The target is a DUF6876 domain-containing protein from the Chryseobacterium group, possibly a single domain of it.

Target sequence: MKNLFVTTTLNHYLQAKNAFTIVNQIIKLQNNQQVFNEEFQVWKITKIDEITFSMERQDGNLNTILLHYFQSASIKIFELTVWLENTTLYFPNER

Starting minibinder, 65 residues: MADEKIIISVEDAPDGGKAARVRYYDADDDEIFEFFVRPKDGDLEPYLDDDGNTQIRAIPYSELN

Predicted starting complex, target first:
């Protein structure tokens, strides 16, 4: 598996929100050949109830390519959009 | 409870340069995942400290607890 990189800005945010498990979910999903074979990925994470989060892989037109769910009682995020480009995960406004 | 651990160290990245390596362990000390932290353009990002000075930061694991 390729090593995943996270920008300093995004890392600081994820640490503050107790949300590092989101990175783990993305790493695990990179082993899915459909997700892994794309060099640029849009990921949208949304809290859908008290402990359940959805992770959505989108194309550039907001169409859902992949939908994944996971549970965490400790994450402090309602909604997060990040881009994965050439193994680097970062906020869209860092481009 | 302290079920999980995060260990951060400044190391050589797999593709060269320096990065903060973040390693995440479960309660049984088994590593679950890792990733590397650096500025989008390669190396550790400068930041402004409390005095407004630009610093290059590594995140020691002691700052996470």
């Amino acid at each position: 598996m390729k090593n995943l990189f996270v920008t300093t800005t995004l890392n600081h945010y994820l640490q503050a929100k107790n949300a590092f498990t989101i990175v783990n979910q993305i790493i695990k999903l990179q082993n899915n050949q459909q997700v892994f074979n794309e060099e640029f990925q849009v990921w949208k994470i949304t809290k859908i109830d008290e402990i359940t989060f959805s992770m959505e892989r989108q194309d550039g037109n907001l169409n859902t390519i992949l939908l994944h769910y996971f549970q965490s009682a400790s994450i402090k995020i309602f909604e997060l959009t990040v881009w994965l480009e050439n193994t680097t995960l970062y906020f869209p406004n860092e481009r | 409870m302290a079920d999980e651990k995060i260990i951060i160290s400044v190391e050589d990245a797999p593709d060269g340069g320096k990065a903060a390596r973040v390693r995440y362990y479960d309660a049984d000390d088994d590593e679950i995942f890792e990733f590397f932290v650096r500025p989008k353009d390669g190396d550790l990002e400068p930041y402004l400290d409390d005095d407004g000075n630009t610093q290059i930061r590594a995140i020691p694991y002691s700052e996470l607890n």

The site combines a target strand (L4 to T7) with helical surfaces bearing T8, N11, F20, V23 and N24. The binder's third strand pairs with that strand through the backbone of F36 and R38, while F33 and F35 rest against target F20 and V23. Residues belong to the binder unless marked as the target's.

None of these binders was made or tested; all structures and outcomes are computed.

## Variant 1

With D29T/Y61R, would the starting binder hold the target more firmly?

Result: Yes, far more firmly, by prediction. In a loop, T29 gains a hydrogen bond to target N24, while position 61 still makes no steady contact. K5 now reaches target N11, Q15 and F20, although I6, A13 and P14 lose contacts. Neither mutation can be credited alone, and both carry forward.

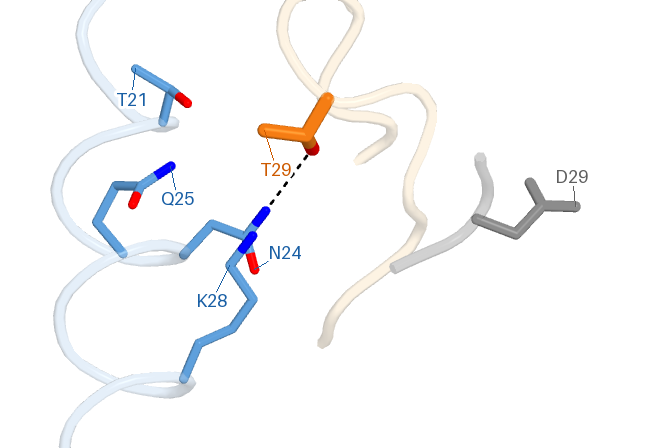
D29T near target N24 and K28, with the old binder laid onto the new pose (old side chain gray, new orange, target blue). The close-ups each come from a single predicted structure, whose polar contacts are dashed; only those that persist from model to model count as bonds in the text.

## Variant 2

Is T29W/F36Y an upgrade or a downgrade on the best design so far?

Result: A large predicted downgrade. Y36 keeps phenylalanine's contacts, but W29 loses the bond to target N24, and K5 disengages. Tryptophan may be too bulky for this polar spot.

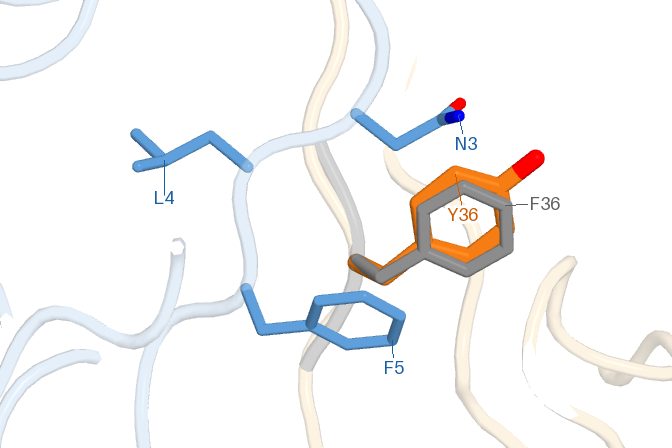
F36Y beside target N3, L4 and F5.

## Variant 3

If the best design so far acquires A19V/F35D/P39A, which way does binding move?

Result: Sharply downward, the prediction says, and no reliable pose emerges. Previously A19 touched target F5, P39 touched target T8, and F35 lay against target V6, F20 and V23. Putting a charge into that last, greasy patch is probably costly.

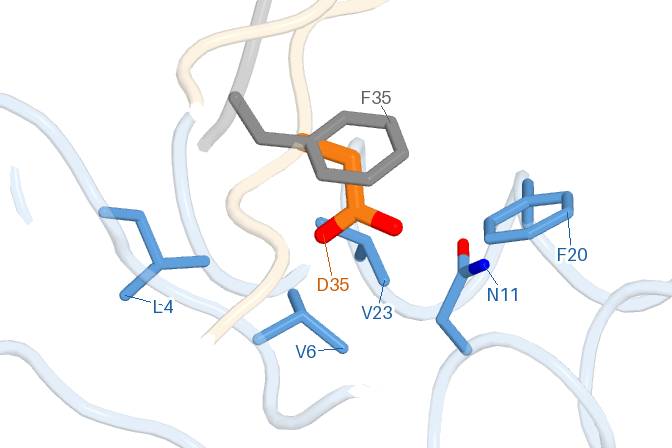
F35D laid onto the earlier pose, near target V6, F20 and V23.

## Variant 4

Does F36S/V37M/R38I improve on the best design so far?

Result: No, predicted binding declines steeply. The strand pairing survives, but P39 and A58 leave target T8, and K40 leaves target Y90. Serine plausibly covers target F5 less well than an aromatic ring.

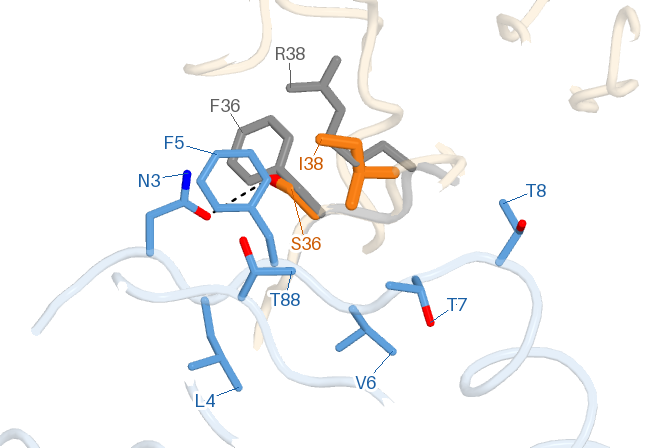
F36S/R38I along target N3 to T8.

## Variant 5

Would E31Q/F35I/R38M give a firmer hold?

Result: No, a much weaker one is expected. I35 keeps target V6 but misses target F20 and V23, and Q31 trades a salt bridge with target K28 for a hydrogen bond. M38 preserves arginine's contacts, so lost packing and charge pairing are likelier causes.

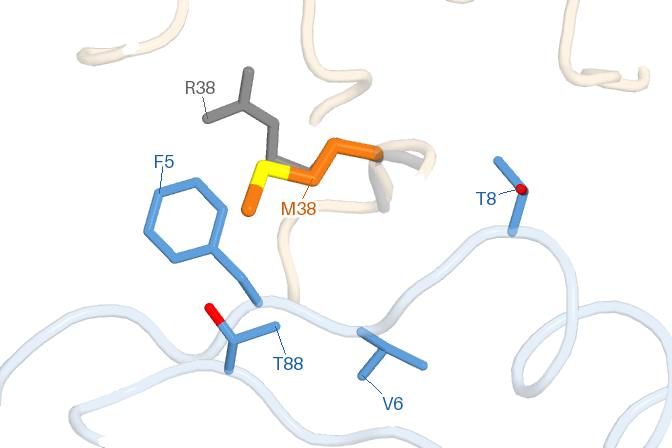
R38M near target F5, V6 and T8.

## Variant 6

For binding, is D28E/Q55Y a step up or down?

Result: A long step down, as modelled. The longer E28 keeps its loop's bond to target S72 and adds one to target S74, while position 55, on the fifth strand, stays unengaged. These contacts do not explain the drop.

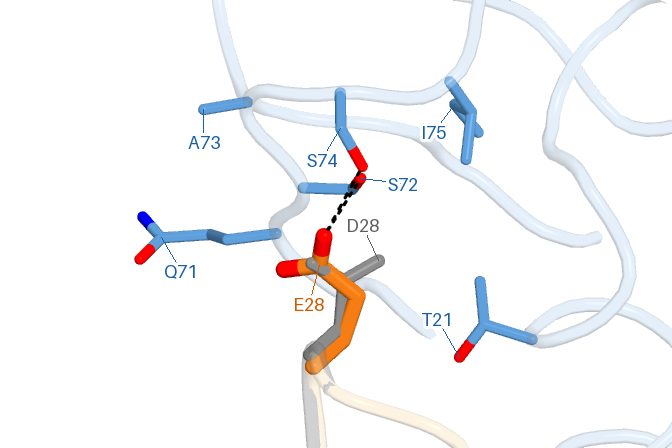
D28E near target T21, S72 and S74.

## Variant 7

Where would K5P/P14S/V37P take binding?

Result: Far downward, by prediction. The pose shifts, position 5 loses target N11, Q15 and F20, and position 37 loses target T8 and N11. P14 had only grazed the target. Proline lacks a backbone NH and may distort the pairing strand at 37.

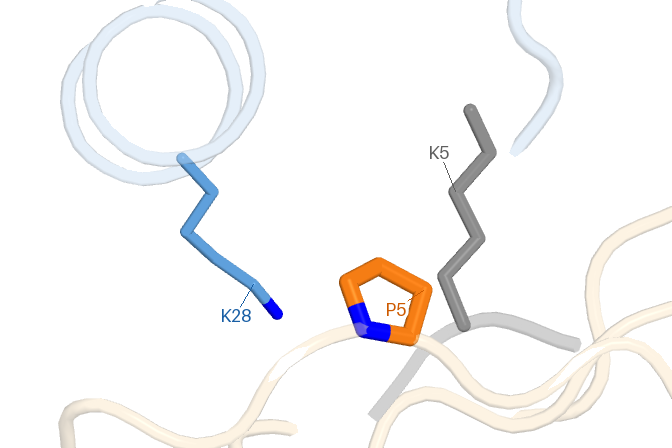
K5P near target K28, with the old binder laid onto the new pose.

## Variant 8

Compared with the best design so far, does E31Y/E34D/V37S bind better?

Result: No, computed binding falls greatly, with no trustworthy pose. These third-strand mutations remove the charge that paired with target K28 and the valine against target T8 and N11. Aspartate and serine may also weaken the strand itself.

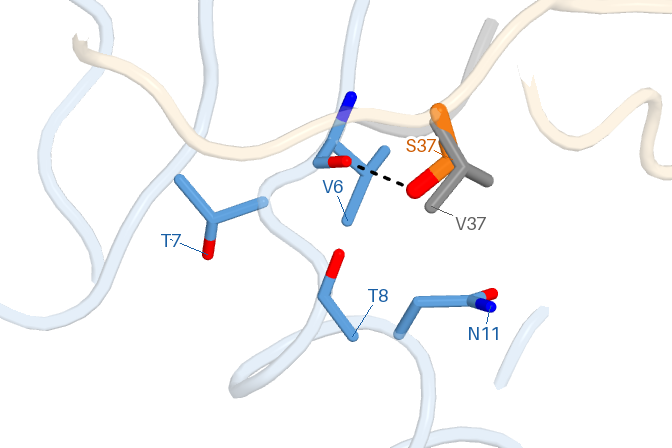
V37S near target T8 and N11.

## Variant 9

Would the binder grip more tightly with K5L/D28E/K40P?

Result: No, its predicted grip is far looser. L5 still touches target F20 but cannot hydrogen-bond to target N11 and Q15, and loop residue P40 gives up target T7, Y90 and E94. E28 adds bonds as D26 loses its own; the losses apparently dominate.

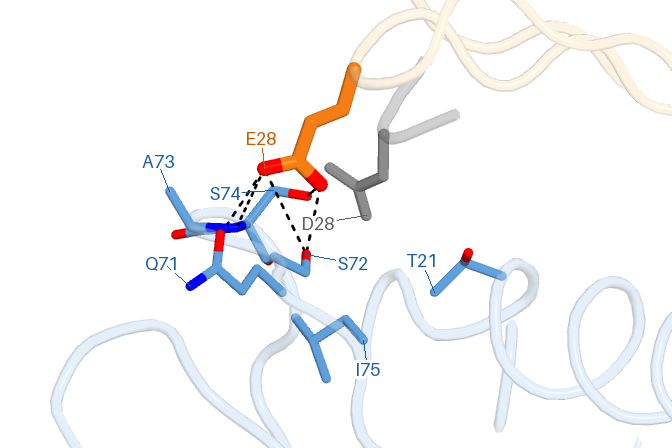
D28E beside target S72, A73 and S74.

## Variant 10

Is Y24M/D26S/E31R an upgrade or a downgrade?

Result: A predicted downgrade. On the second strand, M24 retains target F20, but S26 loses target T21. R31 forfeits the links to target N24 and K28, perhaps repelled by the lysine's like charge.

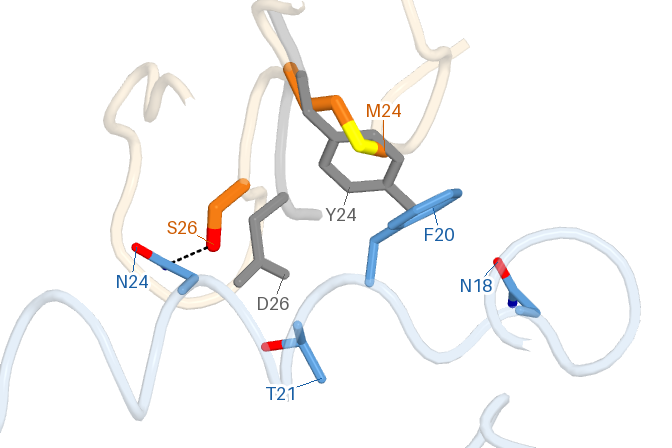
Y24M/D26S near target F20, T21 and N24.

## Variant 11

Suppose the binder acquires D28E/F35W/F36L: which way does binding go?

Result: Downward, in the model. W35 adds target L4 and N11, and L36 keeps the old contacts, but E28 only brushes target S72, and K5 loses its bond to target N11. The larger ring may displace neighbouring interactions.

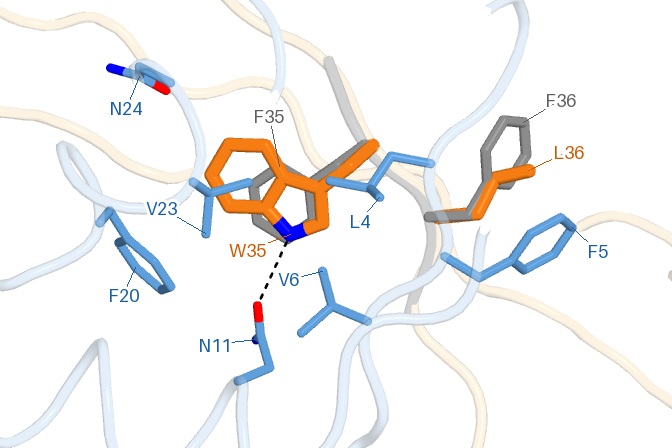
F35W/F36L near target F5, N11, F20 and V23.

## Variant 12

Does D3N/D28E/A58Y improve binding?

Result: Yes, predicted binding improves, and all three mutations carry forward. Loop residue N3 gains a hydrogen bond to target N18, and E28 reaches beyond target S72 to bond with target S74 and the A73 backbone. Y58 leaves target T8, and D26 and T29 release target N24. Since D28E also appeared in losing variants, its value seems to depend on its company.

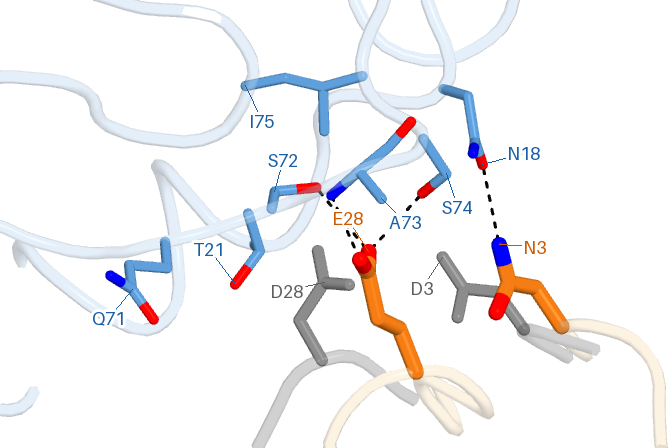
D3N/D28E with target N18, S72, A73 and S74.

## Variant 13

With D15E/Q55Y, would the best design so far hold on more firmly?

Result: No, less firmly, by prediction. Neither loop position 15 nor strand position 55 steadily touches the target before or after, so contacts offer no explanation.

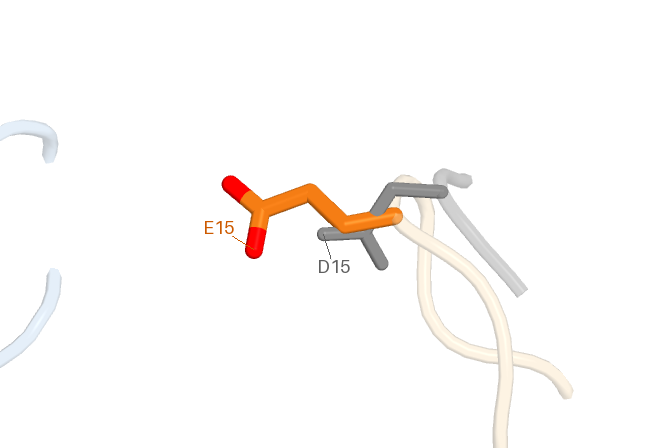
D15E, with no target residue close enough to draw.

## Variant 14

Is V10I/D15E/Q55Y a gain or a loss for binding?

Result: A large computed loss. Position 10, on the first strand, lacks steady target contact like the other two. An effect on the binder's own fold is possible, but unproven.

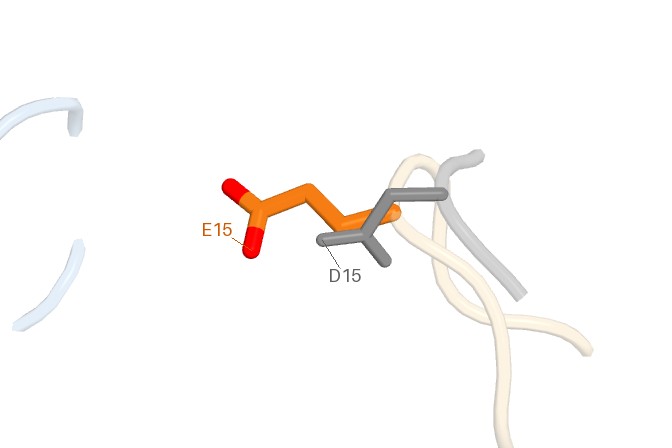
D15E, without any nearby target residue.

## Variant 15

In which direction would N3D/P39A move binding?

Result: Probably nowhere; the prediction stays about flat, and neither mutation is kept. D3 loses the bond to target N18 and A39 merely grazes target T8, while D26 and T29 regain target N24. The lost contacts appear dispensable or replaceable.

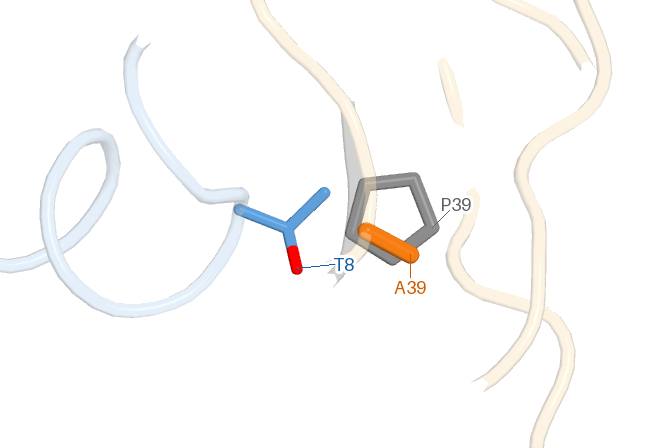
P39A beside target T8.

## Variant 16

Does E31D/F33I/F36W outdo the best design so far?

Result: No, modelled binding declines sharply. D31 and W36 retain their predecessors' contacts, but I33 exchanges target F20 for I27, and A19 leaves target F5. Losing the aromatic contact at 33 may contribute.

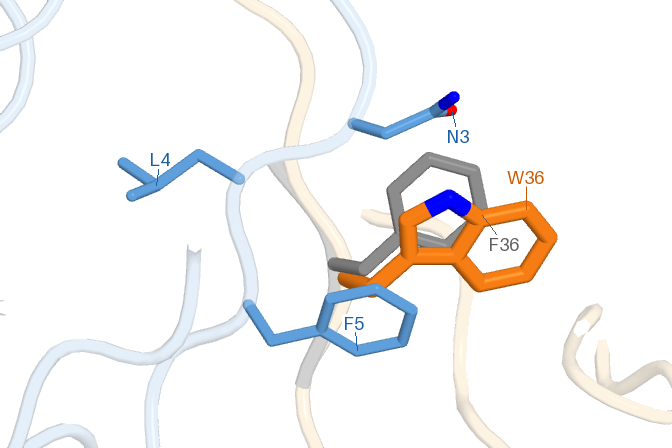
F36W beside target N3, L4 and F5.

## Variant 17

Would K5P/Y24A/V37T tighten the hold?

Result: No, the predicted hold is about as firm, and the mutations are not kept. P5 loses lysine's hydrogen bonds but rests on target Q15 and F20, and A24 still touches target F20. T37, branched like valine, bonds to the backbone of target V6 and T8, which may compensate.

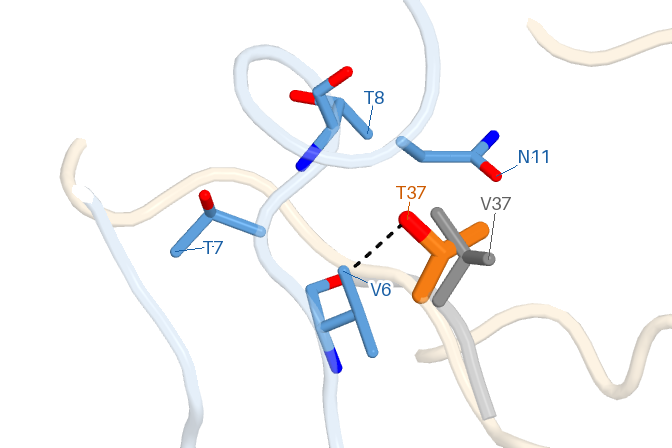
V37T near target V6, T8 and N11.

## Variant 18

Is D26L/E34W/F35E an upgrade or a downgrade?

Result: A severe predicted downgrade, without a dependable pose. Leucine cannot keep D26's hydrogen bond to target T21, and E34 had scarcely touched the target. A charge replacing F35 at the hydrophobic patch is again a likely culprit.

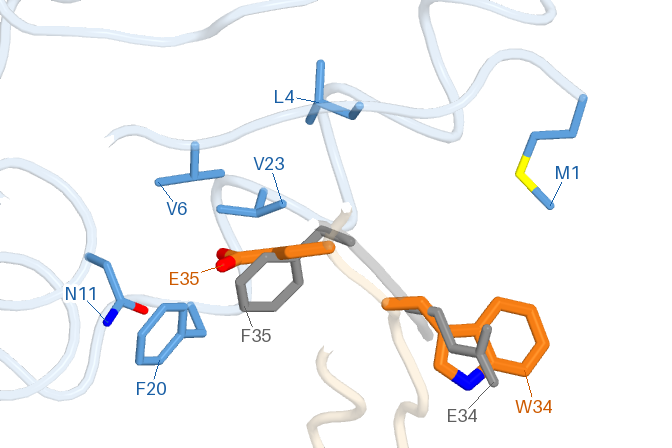
E34W/F35E laid onto the earlier pose, near target L4, V6, F20 and V23.

## The overall best design

Variant 12 is the best overall, with far better predicted binding than the start. In total it carries D3N/D28E/D29T/A58Y/Y61R.

Final sequence: MANEKIIISVEDAPDGGKAARVRYYDAETDEIFEFFVRPKDGDLEPYLDDDGNTQIRYIPRSELN

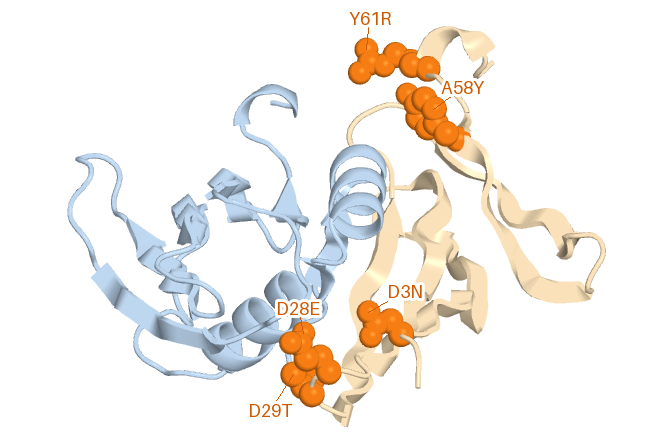
The final complex, with the target pale blue, the binder pale orange and the changed side chains as orange spheres.

## What this target wants

The predictions favor an intact third strand, with positions 36 and 38 pairing with the backbone of target L4, V6 and T8. They favor phenylalanines at 33 and 35 against target F20 and V23, another at 36 over target F5, and a small branched residue, valine or threonine, at 37.

Around this core, they favor an acid at 31 for target K28, lysine at 40 against target T7, Y90 and E94, and polar side chains at 26, 28 and 29 near target T21, N24 and S72 to S74. Both improvements left the third strand unchanged.

They disfavor variants with a charged or resized residue at 35, proline at 37 or 40, a positive charge at 31, or tyrosine at 55. Because mutations always came in groups, each single-position preference remains an inference.